# Mutating a minibinder against a phospholipase A2-like protein

The surface covered by the binder comprised two helical stretches and the surrounding loops of a phospholipase A2-like protein from Neoptera. It mixed aromatic and aliphatic side chains with polar and charged ones.

Target sequence: MKVSAKERQGPEGRENARRPRLSEQGRSVRIDESEEPATSKWEQCQDSPKTAGTKWCGSGNISESYDDLGVNRETDACCREHDYCPDLIEAGGTGHGLTNGALYTRLNCECDQKFYDCLMKVGDLSSKQVGVTYFDVLNTQCFREDYPIRSCKRYSPIVRKRCLEYEFDEESPKQWQWFDVPFF

Starting binder, a helical design of 71 residues: RRRSLFDKLLDLAQAFHPFLEYAKENGNPEEAFELFKETARKRFDGDEYREIVDEFFEIVFEYFLKNFLRR

This is the structural model for those sequences.
């Protein structure tokens, strides 16, 4: 019952959705007493996950069966395939001699690459939101068996350094190790 | 119960698009983005995920400002 996009399966009970108002520094000279629509829009979005049109992408909608897809069927099918990844390491778990120190499940790179390609092919707003969230924002790693990493030849230029190009020791036996995921 | 990090980040990504559209319609995009950013940060207040949330705003906020709001 493991899902790559989810750390926990427990449905959240409805927390009191009433949030404190933003600090005064969030209210500029253009914000008067009638600037409530922006705050209302945020509150509406806080309650929207259950209607995101997917059942497999870690929304509040839980699928009842394999064939049970949300309204954004193509994106949801990508998430479904990703959820059935056969080779994963749960948060805090160990596999292939690796320990996953993250607070969420990490997968074999083949599963993440298939997910990447699937979302790219769909290309709609829903797939872009999921793809950016998983690959760019979460900044997870995947594991695979490959030649030992000797060094990183090139890092991402602007956010937390992510290796974009590896140099391998092709004279040593392949081993299981962690790799950064591609940007979506 | 706690929602997964992915669920929380996806909620932010899905909330950003309609909030951005509202900001465009009301002519206050930069101030609206600061309001959204402050509101979202409070959602993760005291959360070990705060660093990732800040990275979210660096990636998504700069991308949208560059491509959709500043012209």
């Amino acid at each position: 019952m493991k899902v790559s996009a989810k750390e926990r399966q427990g449905p959240e009970g409805r927390e009191n959705a009433r949030r404190p108002r933003l600090s005064e520094q969030g209210r500029s000279v253009r914000i008067d007493e009638s600037e409530e629509p922006a705050t209302s829009k945020w509150e509406q979005c806080q309650d929207s996950p259950k209607t995101a049109g997917t059942k497999w992408c870690g929304s509040g909608n839980i699928s009842e069966s394999y064939d049970d897809l949300g309204v954004n069927r193509e994106t949801d099918a990508c998430c479904r395939e990703h959820d059935y990844c056969p080779d994963l390491i749960e948060a805090g778990g160990t596999g292939h001699g690796l320990t996953n120190g993250a607070l969420y499940t990490r997968l074999n790179c083949e599963c993440d690459q298939k997910f990447y390609d699937c979302l790219m092919k769909v290309g709609d707003l829903s797939s872009k939101q999921v793809g950016v969230t998983y690959f760019d924002v979460l900044n997870t790693q995947c594991f695979r068996e490959d030649y030992p990493i000797r060094s990183c030849k090139r890092y991402s230029p602007i956010v937390r350094k992510r290796c974009l190009e590896y140099e391998f020791d092709e004279e040593s036996p392949k081993q299981w190790q962690w790799f950064d995921v591609p940007f979506f | 119960r706690r929602r997964s990090l992915f669920d929380k980040l996806l909620d932010l990504a899905q909330a950003f698009h309609p909030f951005l559209e509202y900001a465009k319609e009301n002519g206050n995009p930069e101030e609206a983005f600061e309001l959204f950013k402050e509101t979202a940060r409070k959602r993760f207040d005291g959360d070990e995920y705060r660093e990732i949330v800040d990275e979210f705003f660096e990636i998504v906020f700069e991308y949208f400002l560059k491509n959709f709001l500043r012209r």

All structures and outcomes here were computed, and binding was never measured. Each mutant was built from and compared with the parent, meaning the best design at that point. Residues belong to the binder unless identified as the target's.

## Arg2Lys and Phe19Tyr

Together, Arg2Lys in the N-terminal loop and Phe19Tyr in helix 1 were predicted to be neutral. They preserved a positive charge and an aromatic ring, respectively. Neither the starting design nor the mutant could be placed reliably on the target.

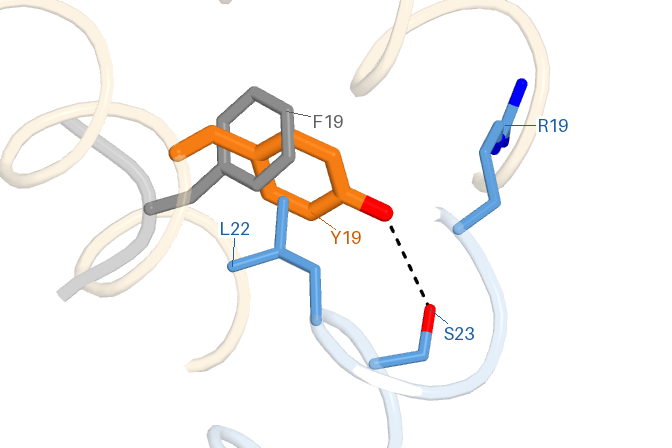
Phe19Tyr near target Arg19, Leu22 and Ser23, with the parent overlaid on the new pose, the old side chain gray, the new one orange and target residues blue. Throughout, dashed lines are the polar contacts of just the one model drawn; the text goes by what most predictions agree on, which may be fewer bonds.

## Leu5Ile

Leu5Ile was expected to leave affinity about the same. It only moved the branch of a hydrophobic side chain in helix 1, and the binding mode stayed uncertain.

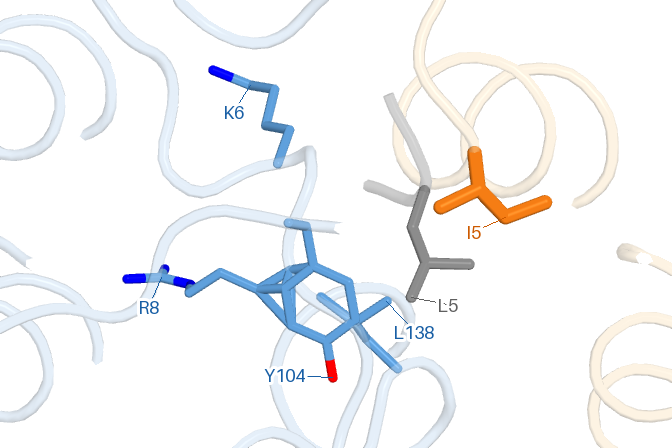
Leu5Ile with target Lys6, Arg8, Tyr104 and Leu138.

## Phe6Leu, Leu35Gln, Glu48Asp and Glu55Met

This combination, spread over all three helices, was predicted to be deleterious. It removed an aromatic ring and altered polarity, but without a dependable pose, contacts could not explain the decline.

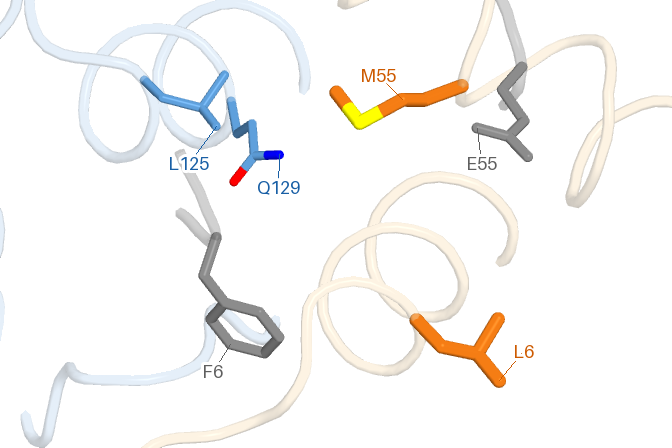
Phe6Leu and Glu55Met with target Leu125 and Gln129, the parent overlaid on the new pose.

## Arg3Tyr

The prediction for Arg3Tyr was neutral. Exchanging a charged loop residue for an aromatic one did not settle the pose, and the starting design remained the parent.

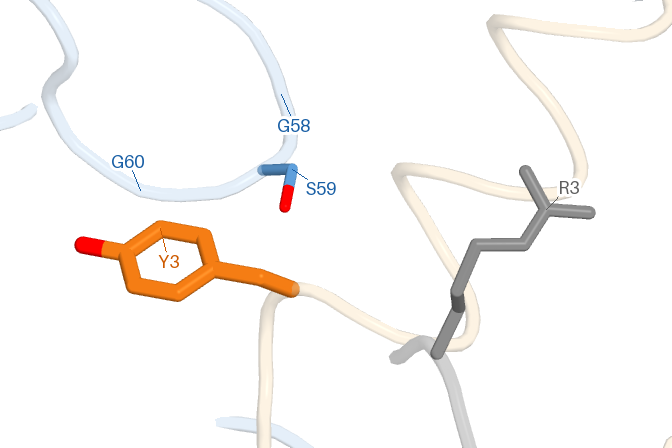
Arg3Tyr with target Gly58, Ser59 and Gly60, the parent overlaid on the new pose.

## Arg1Gln, Ala13Leu, Pro18Gln and Leu35Ala

These mutations were predicted to be beneficial, and all four were carried forward. A defined pose emerged, in which Leu13 of helix 1 lay against target Gln129 and Val132, and Gln18 against target Cys45. Ala35 in helix 2 grazed target Trp42, while Gln1 had no consistent partner. Leucine plausibly added hydrophobic surface, and removing proline may have steadied helix 1, but neither mutation was tested alone.

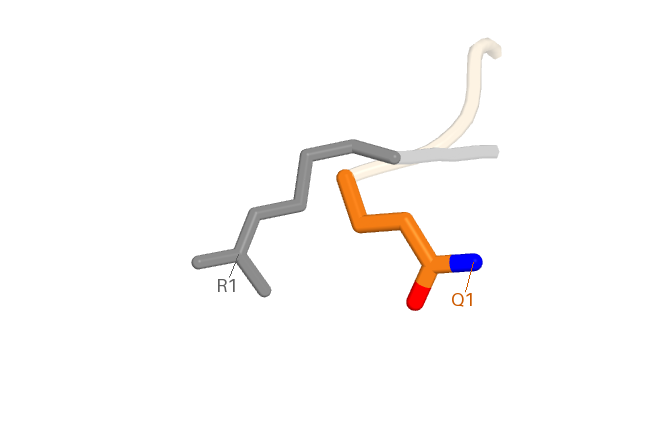
Arg1Gln, with the parent overlaid on the new pose and no target residue close enough to draw.

## Leu10Thr and Ile59Leu

This pair was expected to reduce affinity sharply. In the parent, Leu10 of helix 1 rested on target Gln129, Val130 and Thr133, and Ile59 of helix 3 on target Asp136 and Val137. The mutant had no reliable pose. A smaller, more polar threonine or a differently branched leucine could have spoiled the fit along this target helix.

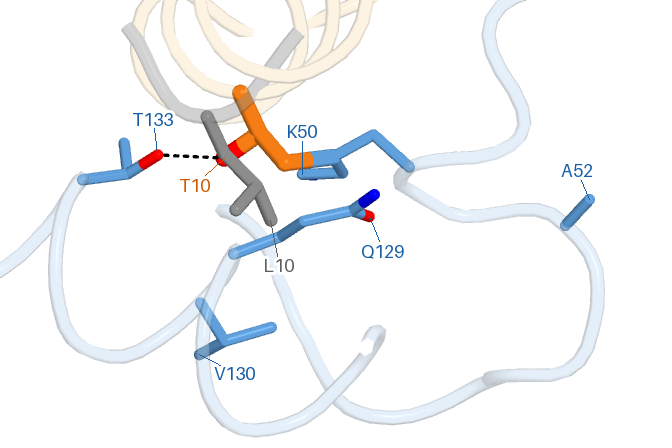
Leu10Thr with target Lys50, Gln129, Val130 and Thr133.

## Ile52Tyr and Tyr63Phe

Expected to enhance affinity, these helix 3 mutations both entered the parent. Ile52 had only brushed target Val137, whereas Tyr52 packed against target Tyr104 and Leu138. Phe63 gave up the tyrosine's marginal contact with target Val132, and a shift in pose brought binder Thr39 against target Glu43. The larger ring at 52 probably reached the hydrophobic patch better, although its effect was not isolated.

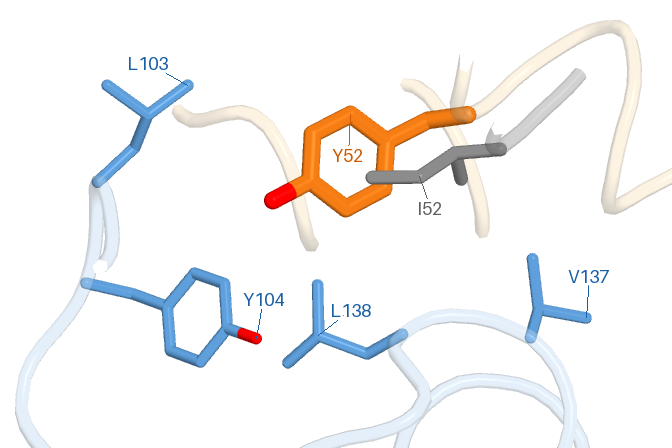
Ile52Tyr with target Leu103, Tyr104, Val137 and Leu138.

## Arg2His, Phe6Ile, Asp11Gly and Phe56Pro

This mutant was predicted to be strongly deleterious. Phe6 had nestled among target Cys57, Gly58, Thr133 and Tyr134. Asp11 had met target Lys50, Phe56 had covered target Val137, and Arg2 had skimmed target Val3. No dependable pose survived. Besides the loss of both rings, glycine and proline may have destabilized helices 1 and 3.

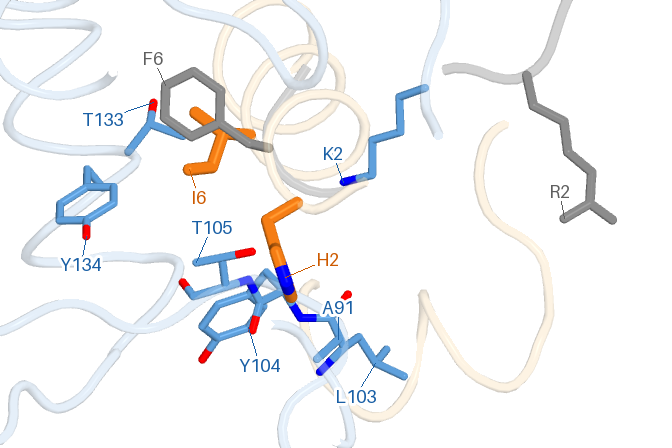
Phe6Ile and Arg2His, overlaid on the parent's pose, with target Lys2, Tyr104, Thr133 and Tyr134.

## Phe19Trp and Glu55Lys

A large drop in affinity was predicted for this pair. Phe19 had packed against target Trp42, but the bulkier Trp19 found no steady contact. Lys55 stayed beside target Arg160 without the glutamate's salt bridge. The binder shifted, losing helix 1 contacts with target Gln46 and Lys50 while gaining others with target Leu138 and Trp42. The two mutations' effects could not be separated.

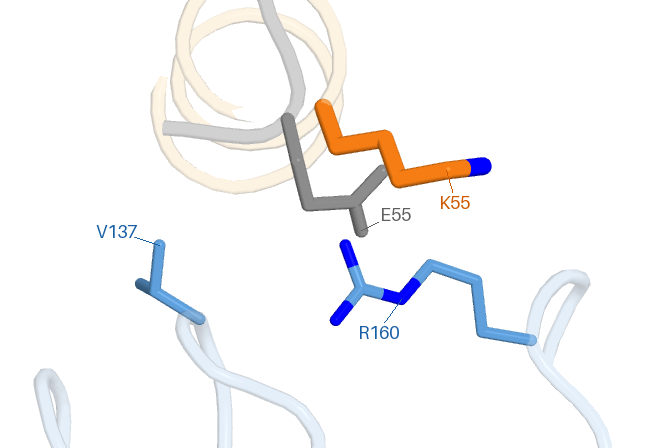
Glu55Lys with target Val137 and Arg160.

## Glu55Arg

Glu55Arg was predicted to be beneficial and was kept. Although the salt bridge to target Arg160 disappeared, arginine hydrogen-bonded to the backbone of target Val137 and lay along target Val137, Asn139 and Arg160. As the pose moved, Leu5 and Glu48 reached target Leu103 and Phe6 met target Met1, while some helix 1 contacts with target Gly58, Gln46 and Lys50 lapsed.

The salt bridge therefore appeared dispensable. Arginine's long reach and guanidinium donors may have allowed a bond that lysine did not make, though the lysine mutant also carried Phe19Trp.

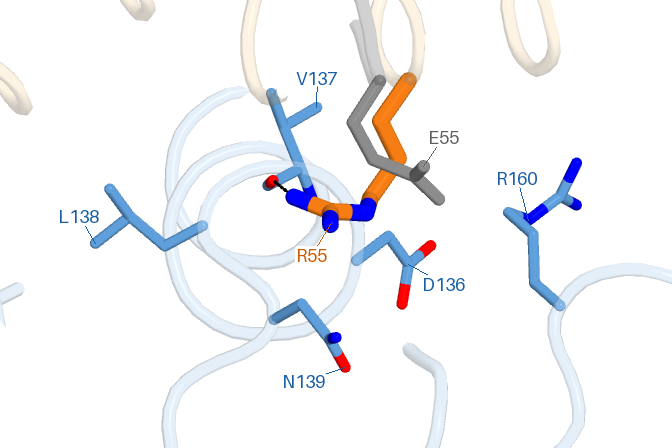
Glu55Arg with target Asp136, Val137, Leu138, Asn139 and Arg160.

## Phe6Trp and Asp11Glu

Enlarging these two helix 1 residues was expected to reduce affinity greatly. Trp6 retained target Thr133 and Tyr134 but traded target Met1 and Lys2 for Gly58 and Val130. Position 11 slid from target Lys50 to Pro49. In the altered pose, His17 gained target Leu125 and Gln14 lost its hydrogen bond to target Gln129, suggesting that the added bulk displaced the helix.

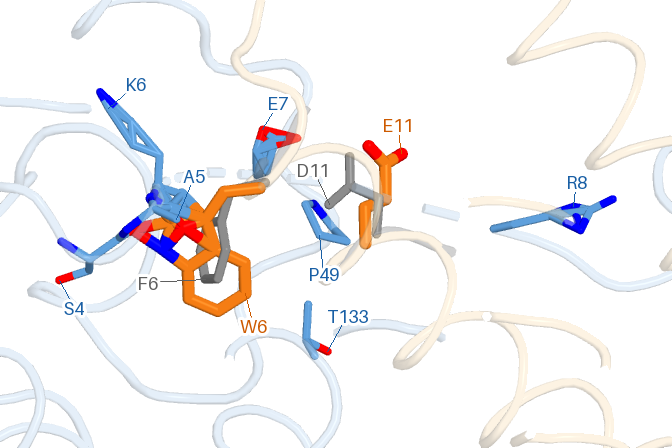
Phe6Trp and Asp11Glu with target residues including Pro49 and Thr133, the parent overlaid on the new pose.

## Phe6Tyr, Lys8Phe, Phe36Leu and Tyr52Leu

The prediction for this set was strongly deleterious. It removed the rings with which Phe36 had met target Trp42 and Tyr52 had met target Tyr104 and Leu138, and added a hydroxyl at the closely surrounded position 6. Lys8 had made no regular contact. The pose became uncertain, perhaps through disrupted aromatic packing.

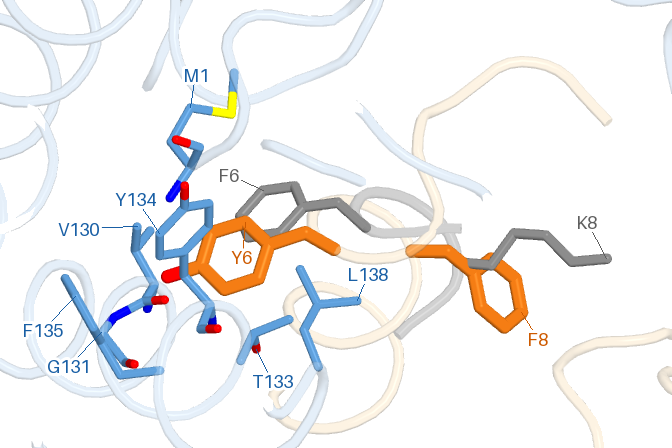
Phe6Tyr and Lys8Phe, overlaid on the parent's pose, with target Met1, Thr133, Tyr134 and Leu138.

## Phe6Trp and Ala15Met

Affinity was expected to fall steeply with this pair. Phe6 had fitted between the target's N-terminus and its Thr133 and Tyr134, while Ala15 had lightly touched target Trp42 and Gln46. With both enlarged, the binder could not be placed reliably, possibly because of crowding.

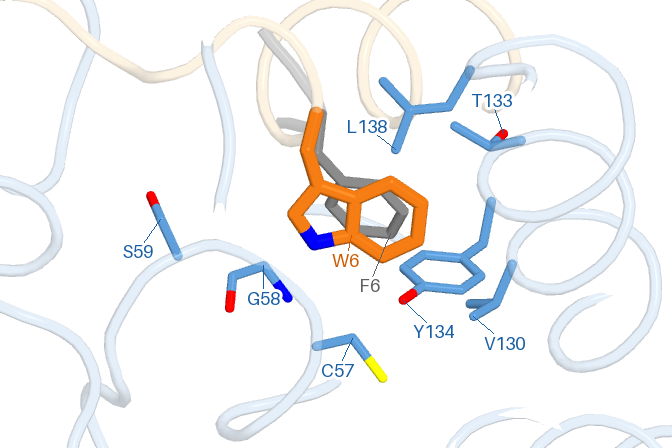
Phe6Trp with target Gly58, Val130, Thr133 and Tyr134.

## Gln14Pro

Gln14Pro alone was predicted to be highly deleterious. Glutamine had hydrogen-bonded to target Gln129, and the mutant lacked a settled pose. Proline cannot make that side-chain bond and tends to break helices, so either effect could have been responsible.

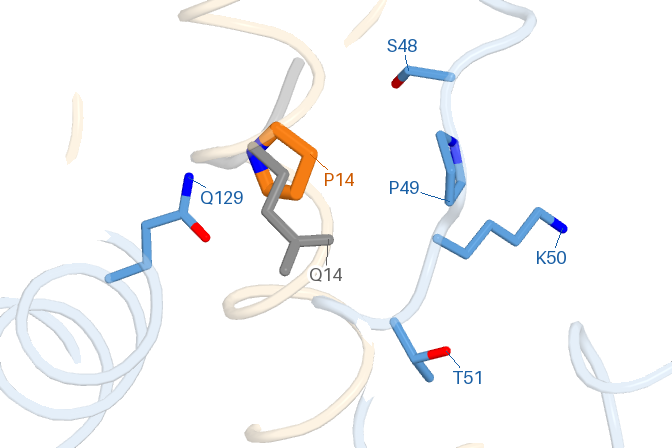
Gln14Pro with target Ser48, Pro49, Lys50, Thr51 and Gln129.

## Asp11Met, Leu13Lys, Arg43Leu and Tyr52Phe

These four mutations were expected to reduce affinity severely. Met11 removed a negative charge beside target Lys50, and Lys13 put a positive one where leucine had covered target Gln129 and Val132. Arg43 had only grazed target Gln46, while Phe52 kept the ring that had faced target Tyr104 and Leu138. With no trustworthy pose, the cause remained unresolved.

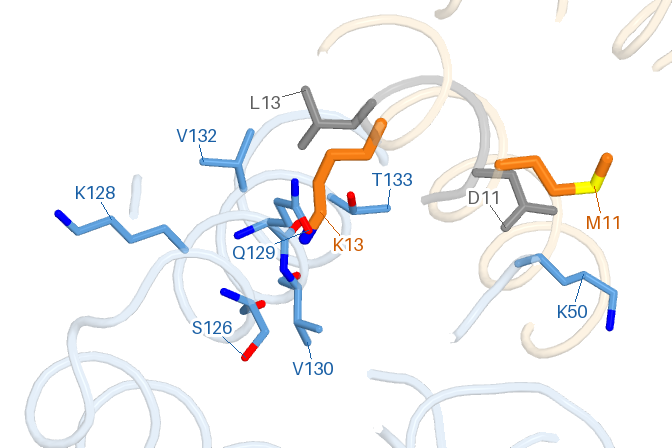
Leu13Lys and Asp11Met, overlaid on the parent's pose, with target Lys50, Lys128, Gln129 and Val132.

## Phe6Trp and Leu10Met

This mutant was predicted to be markedly deleterious. Trp6 gained a hydrogen bond to the backbone of target Cys57, but Met10 kept only target Thr133 among leucine's partners. The pose shifted, separating Asp7, Leu13 and Gln14 from target Gly58, Val132 and Gln129, respectively. New contacts, including a salt bridge from Glu51 to target Arg160, apparently did not compensate.

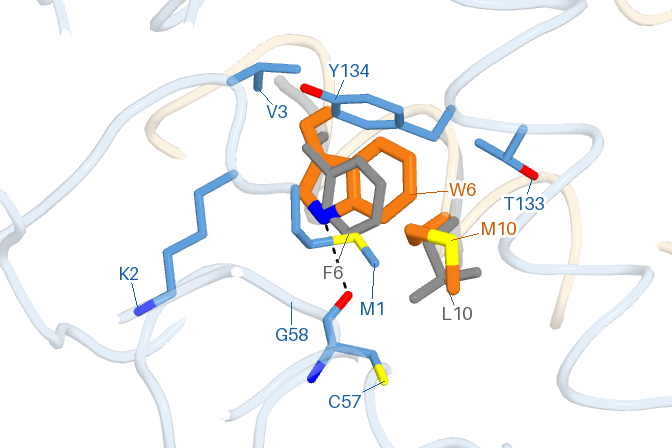
Phe6Trp and Leu10Met with target Met1, Cys57, Gly58, Thr133 and Tyr134.

## Phe6Trp

By itself, Phe6Trp was expected to reduce affinity greatly. The indole met target Gly58, Val130, Thr133 and Tyr134, leaving the target's N-terminus. Further along helix 1, Leu10 lost its packing and Gln14 its hydrogen bond with target Gln129, and Leu13 left target Val132. The larger ring probably pushed the helix out of position, which could also account for the other Trp6 mutants.

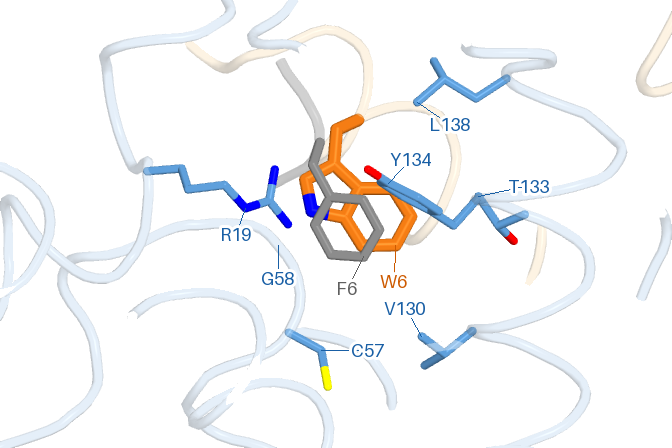
Phe6Trp with target Cys57, Gly58, Val130, Thr133 and Tyr134.

## The final design and what the target favored

The best design was the Glu55Arg mutant, which also carried Arg1Gln, Ala13Leu, Pro18Gln, Leu35Ala, Ile52Tyr and Tyr63Phe. It was predicted to be far better than the start, with a confidently modelled interface.

Final sequence: QRRSLFDKLLDLLQAFHQFLEYAKENGNPEEAFEAFKETARKRFDGDEYREYVDRFFEIVFEFFLKNFLRR

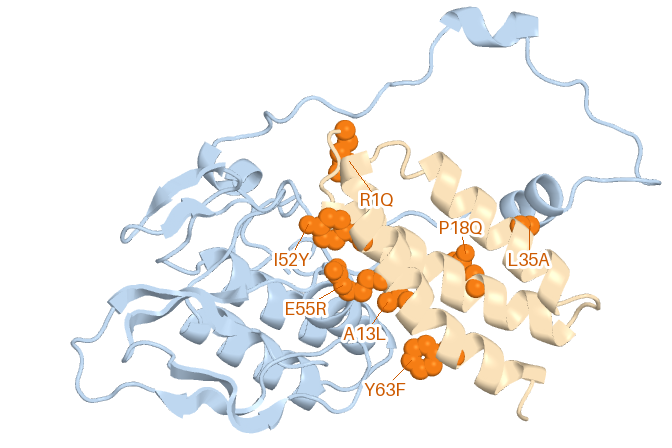
The final complex, with the target pale blue, the binder pale orange and side chains that differ from the start as orange spheres.

The predictions favored a hydrophobic face on helix 1, with Phe6 against target Thr133 and Tyr134, and Leu5, Leu9, Leu10 and Leu13 along the target helix spanning Gln129 to Leu138. Hydrogen bonds flanked this face, from Asp7 and the Ser4 backbone to target Ser59, and from Gln14 and His17 to target Gln129.

On helix 3, they favored an aromatic Tyr52 against target Tyr104 and Leu138, a long hydrogen-bond donor in Arg55 at the backbone of target Val137, and hydrophobic Phe56 and Ile59 against that valine. Aromatic Phe19, Tyr22 and Phe36 gathered around target Trp42. Among the gains, only Glu55Arg was isolated.

The clearest things to avoid were tryptophan at position 6 and proline at 14. Combined mutations also argued, less directly, against polar replacements for Leu10 or Leu13 and against resizing the interface aromatics.